User: The target is a MoaD/ThiS family protein from Actinomycetes.

Target sequence: MAHRAVDDQQNQTASESPRVTVRYWAAARAAAGVDEETIFGRNVAEVLTAAVRAHDGDLRFERVLRLSSILVGEAPVGTRELETVVVESGDVLEILPPFAGG

Starting minibinder: MSREEIIRFLIELLRAFLEVLDDNPDGDPPDIEDLLLAAFWNEAGDDGGADLAFIYSDDIAVMVVRLFAALREGKDPKKVAKSMIRKYKKELD

Here is the predicted structure of the unmutated complex.
Amino acid sequence: MAHRAVDDQQNQTASESPRVTVRYWAAARAAAGVDEETIFGRNVAEVLTAAVRAHDGDLRFERVLRLSSILVGEAPVGTRELETVVVESGDVLEILPPFAGG
Amino acid sequence: MSREEIIRFLIELLRAFLEVLDDNPDGDPPDIEDLLLAAFWNEAGDDGGADLAFIYSDDIAVMVVRLFAALREGKDPKKVAKSMIRKYKKELD
């Protein structure tokens, strides 16, 4: 019988980069059009840049990401420089956008 | 804002969350998330001309993610919120 799994992960181009799940809440979910997605990157900055690229450089999506609070698991990134926040495969980034009144 | 003021605010957010759940017993988790964020906006003091941005403190961000994750994981959201309220009340004493 054919192995369906052969095609699932065959073309992962970022084999050296951590595989991260990015989860979008509220307005970020609306801007992303999905609840979550898999993005590869070695730090938070790389993951966010790759996410914007996966959304065709959508300026609205990019702006929502830039305004959002970001957590790695339950650890807020806070005021750290995004390039210094290392991620590992299996990590989950939570994208929590600012509150919106309309 | 002092730690005590932050904790009292977090408890008020959790109580608003419980009210949203009571008012929407059949609501889907994504709809509840949207209603909850609107309720949190009201608790944070809508200034009427304020920016659409409300920067989460670390404590608020962690609490919100825990509540929203519990909703999407199918946990009992009322139990989760009540447990958090008990935990925060202990920190006040």

None of these binders has been made or assayed, so all structures and outcomes are predictions.

What does W41H+V65L+F68L do to the starting binder?

Expert: Predicted affinity is higher, and this design becomes the current lead. On binder helix 3, L65 trades the valine's contact with target L71 for W25 and E74, while keeping E94. The smaller L68 stays against target W25 but loses L96, and binder A69 now meets W25 too. On helix 2, H41 touches target F99 as the tryptophan did. Closer packing around W25 may explain the gain, though no single mutation can be credited.

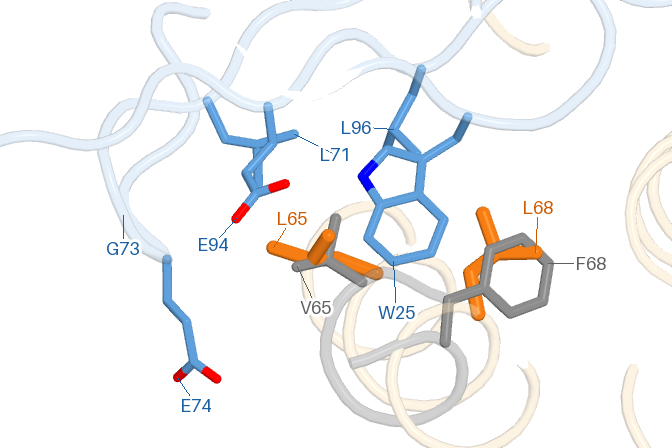
V65L and F68L near target W25, E74, E94 and L96, with old side chains in gray, new ones in orange and target residues in blue. Dashes in these pictures mark polar contacts in a single prediction; the text counts only contacts that most of the models share.

User: What about adding D51T+A53R?

Expert: That gives lower predicted affinity, so neither is kept. These binder loop positions have no stable target contact before or after, and binder Y56 even gains a hydrogen bond to the backbone of target P97. The loop becomes more positive, but the contacts don't explain the loss.

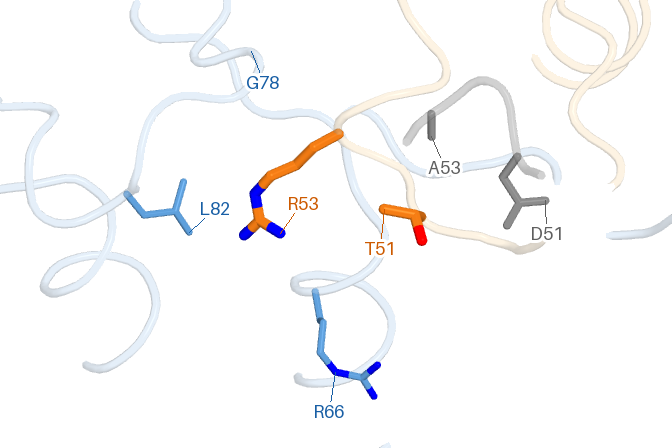
D51T and A53R with target R66, G78 and L82, the old binder superimposed on the new pose.

User: And L65N+R72M?

Expert: Predicted affinity is far lower, and the binder cannot be placed reliably. In the current lead, L65 lies against target W25, E74 and E94, while R72 touches W25 and hydrogen-bonds to the backbone of target Y24. Asparagine offers less nonpolar surface, and methionine's side chain cannot donate that bond, so either could be responsible.

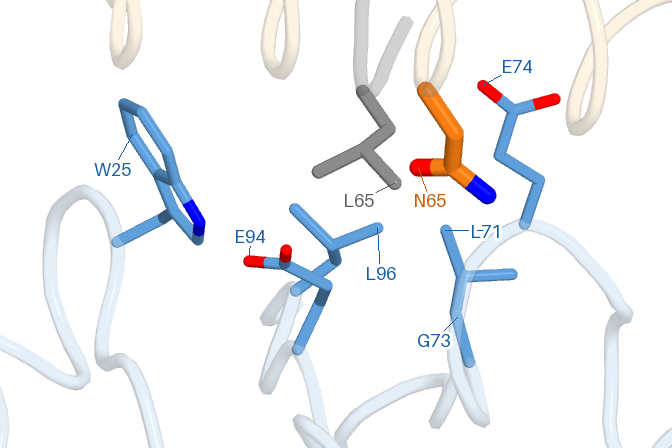
L65N among target W25, L71, E74 and E94.

User: How does D46K+R72V fare?

Expert: It also has far lower predicted affinity, with no dependable bound structure. Binder D46 is a loop residue without a lasting target contact. That makes R72V the likelier cause, since a short valine cannot replace arginine's bond to target Y24, but the charge reversal may contribute.

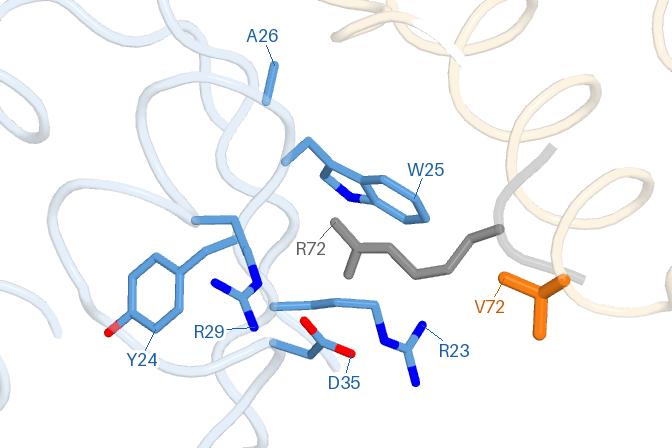
R72V overlaid on the earlier design's pose, near target Y24, W25 and D35.

User: What happens with L37M alone?

Expert: Predicted affinity is much higher, and M37 joins the current lead. On helix 2, leucine touched target F99, whereas methionine reaches both F99 and P97. Binder Y56 also comes to rest on F99. The longer, unbranched side chain probably adapts better to this nonpolar stretch of the target's tail.

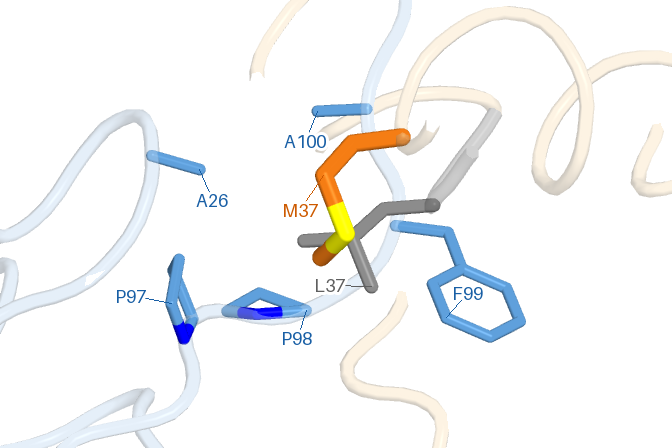
L37M beside target A26, P97 and F99.

User: Does A53I change anything?

Expert: Predicted affinity is about the same, so alanine stays. In the binder loop it only grazes target L67 and P98, and isoleucine finds no consistent partner. The added nonpolar surface appears to go unused in this design.

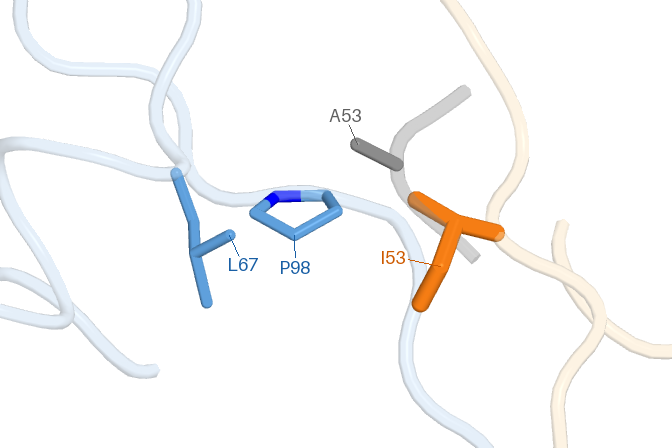
A53I near target L67 and P98.

User: And E19K?

Expert: It leaves predicted affinity essentially unchanged and is not adopted. Position 19 is on binder helix 1, where neither glutamate nor lysine engages the target, which probably explains why reversing the charge matters so little.

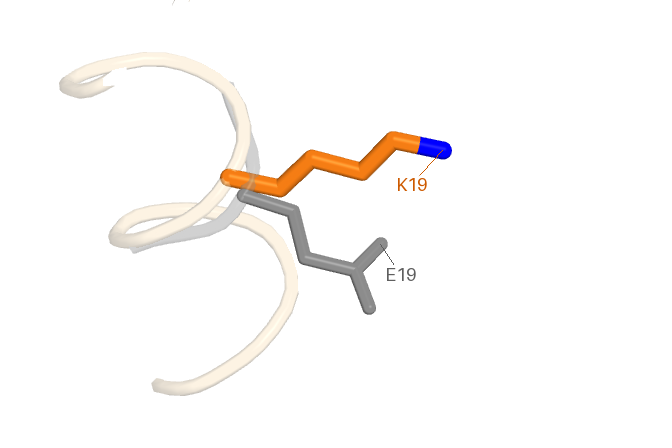
E19K, with no target residue near enough to show.

User: What does V64I do?

Expert: Predicted affinity is lower, so valine remains. Both side chains sit on helix 3 against target L96 and F99. Elsewhere, binder E33 loses its packing on target A26 and M37 loses target P97, while binder P30 gains target R29 and E73 forms a salt bridge with target R23. The extra carbon may shift the binder at a spot that is already snug.

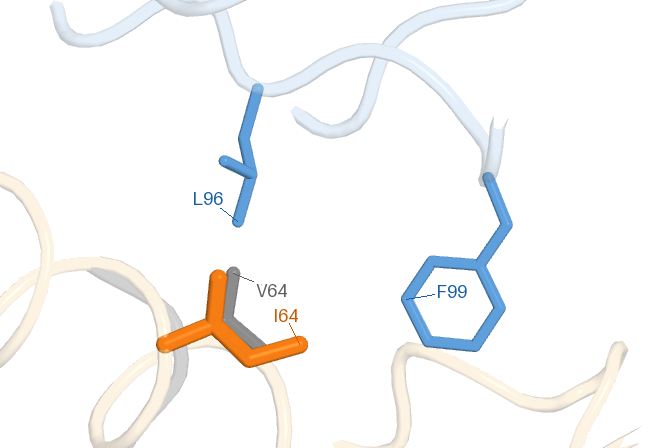
V64I against target L96 and F99.

User: How about F40L+V64N+R72F?

Expert: This design is far lower in predicted affinity and has no trustworthy placement. In the current lead, F40 touches target F99, V64 touches L96 and F99, and R72 bonds to Y24 while resting on W25 and D35. The mutations remove an aromatic ring, put a polar amide at a nonpolar contact and take away a hydrogen-bond donor. Their effects cannot be separated.

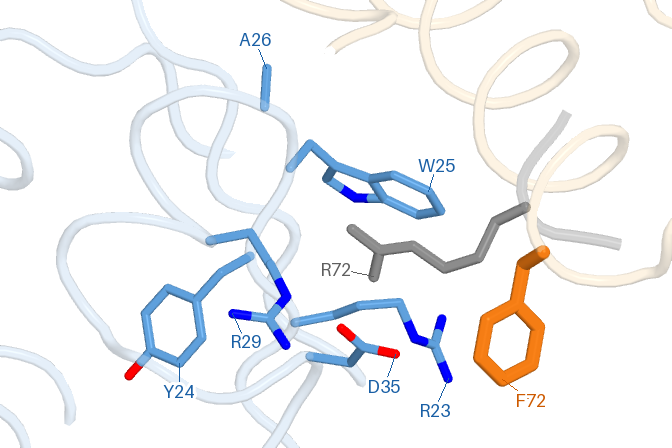
R72F placed on the earlier design's pose, beside target Y24, W25 and D35.

User: What comes of F40Y+Y56K?

Expert: Much lower predicted affinity. On helix 2, Y40 still meets target F99, but K56 in the binder loop gives up the tyrosine's contact with that ring. Binder E33 and M37 also lose their packing on target A26 and P97, respectively. The added hydroxyl, the new charge or both may suit this nonpolar region poorly.

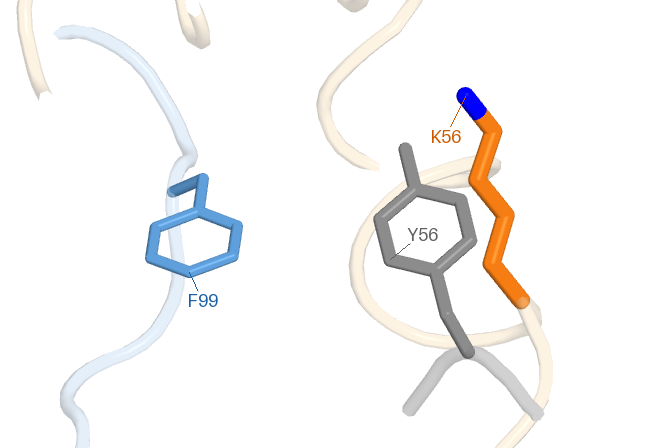
Y56K near target F99.

User: And D58K+L65A?

Expert: Predicted affinity is again far lower, and the bound arrangement becomes uncertain. On helix 3 of the current lead, D58 touches target P76 and L65 spans target W25, E74 and E94. Alanine removes most of leucine's packing surface. Together with the L65N design, this suggests that position 65 needs nonpolar bulk, although both designs carry a second mutation.

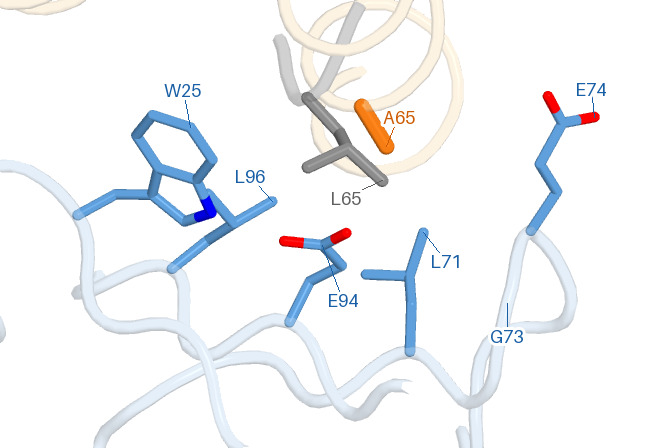
L65A among target W25, L71, E74 and E94.

User: What is the effect of A69Y+R72N?

Expert: Predicted affinity comes out lower, so the current lead holds. On helix 3, Y69 keeps alanine's contact with target W25, adds E74 and E94, and hydrogen-bonds to E94. N72 still touches W25 but loses target D35 and the bond to Y24. Losing arginine's reach plausibly costs more than the tyrosine adds.

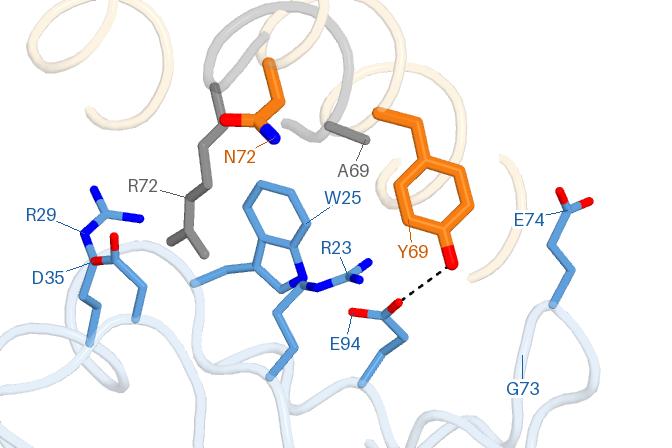
A69Y and R72N near target W25, D35, E74 and E94.

User: How does A53I+Y56Q compare?

Expert: Its predicted affinity is higher, and both mutations enter the current lead. Q56 gives up tyrosine's contact with target F99. However, I53 now lies against F99 and forms a backbone-to-backbone hydrogen bond with it, where alanine only brushed target L67 and P98. Binder L52 gains target P98 and A100, and M37 gains target A26.

A53I alone made no real difference, so replacing Y56 may let the loop settle along the target's tail. Whether Y56Q would help by itself is unknown.

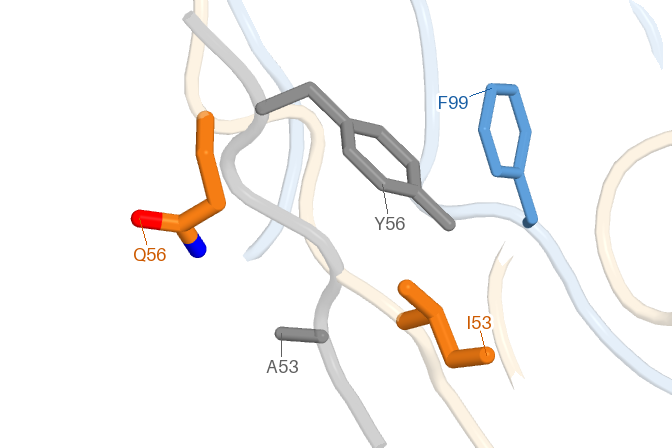
A53I and Y56Q around target F99, with the old binder aligned to the new pose.

User: What about V64I+A69K on that design?

Expert: Predicted affinity is lower, and the pair is dropped. I64 retains valine's contacts with target L96 and F99. K69 keeps target W25 and adds salt bridges to E74 and E94, but sits near the target's positive R23. Binder L65 gains target E74, while binder E73 loses its salt bridge to R23 and M37 loses target A26. Charge repulsion or crowding at position 64 could outweigh the gains.

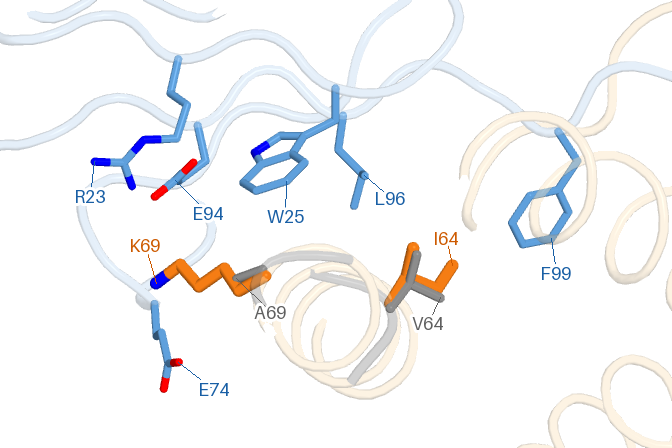
V64I and A69K with target R23, W25, E74, E94, L96 and F99.

User: And V64I by itself on the current lead?

Expert: Predicted affinity is far lower. Isoleucine touches target L96 and F99 just as valine does, so the contacts don't account for the drop, though a tight fit is plausible. The milder loss in the previous design suggests that A69K partly compensated for V64I.

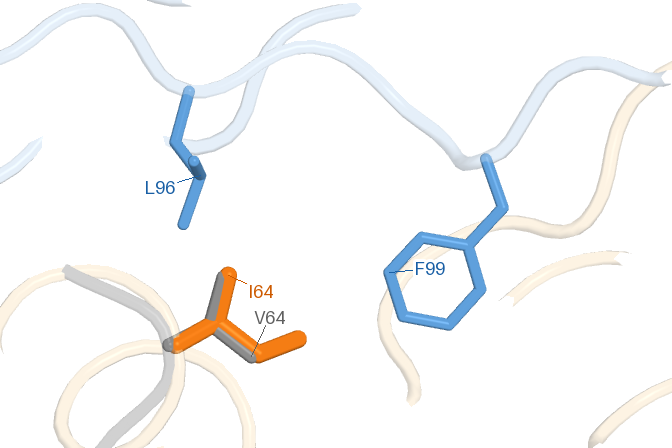
V64I next to target L96 and F99.

User: What does F54M+V64Y give?

Expert: A design with much lower predicted affinity. In the binder loop, M54 loses phenylalanine's contacts with target L67 and P98. Y64 keeps target F99 but loses L96. Binder H41 also comes away from target F99 and A100, and E33 no longer rests on target A26. A bulky tyrosine may wedge the surfaces apart, while removing the F54 ring may loosen the loop.

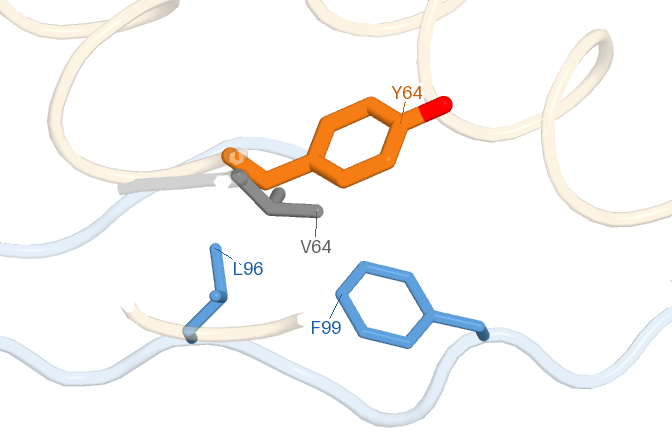
V64Y beside target L96 and F99.

User: And F40A+F54N+A69K?

Expert: Predicted affinity is far lower here too. A40 still touches target F99 with a much smaller side chain, and N54 loses target L67 and P98. K69 stays on target W25 and pairs with E74, but lies near the like-charged R23. Binder A44 and I53 lose their packing on F99, as does E33 on target A26. Removing two aromatic rings probably undermines the fit around the tail, though no mutation is isolated.

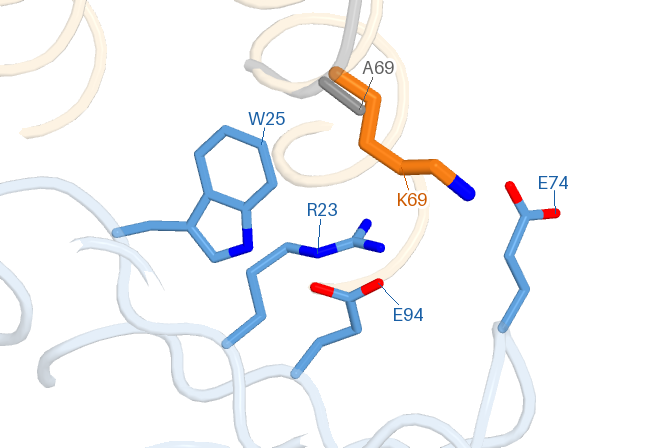
A69K among target R23, W25, E74 and E94.

User: Which design is best overall?

Expert: The one carrying L37M+W41H+A53I+Y56Q+V65L+F68L. Its predicted affinity is far higher than the starting binder's, and its interface is modelled with confidence.

Final sequence: MSREEIIRFLIELLRAFLEVLDDNPDGDPPDIEDLLMAAFHNEAGDDGGADLIFIQSDDIAVMVLRLLAALREGKDPKKVAKSMIRKYKKELD

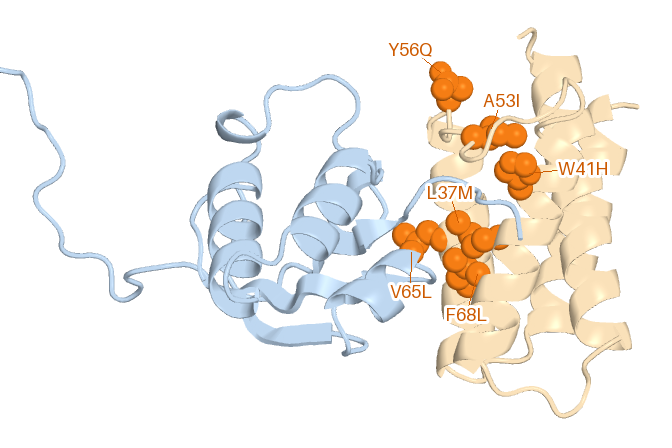
The whole final complex, with the target in pale blue, the binder in pale orange and side chains that differ from the start as orange spheres.

User: What does this target want from a binder?

Expert: The predictions favor close, largely nonpolar packing around the target's tail, especially F99. Binder M37, F40, H41, A44, I53, I55 and V64 surround that ring, and flexible methionine at 37 is the clearest single gain. The binder loop adds backbone hydrogen bonds from I53 to target F99 and from D51 to target G101, while F54 covers target L67 and P98. Isoleucine at 53 is favored when paired with glutamine at 56.

Around target W25, they favor leucines at binder 65 and 68, flanked by long polar side chains. Binder R72 bonds to the backbones of target Y24 and D35. Binder E33, R66 and E73 form salt bridges with target R29, E74 and R23, respectively, although no mutation probes those pairs.

The predictions argue against enlarging V64, even to isoleucine. They also disfavor replacing F40, F54 or R72, or putting alanine or asparagine at 65, though that evidence comes from combined mutations and is less certain for any one position.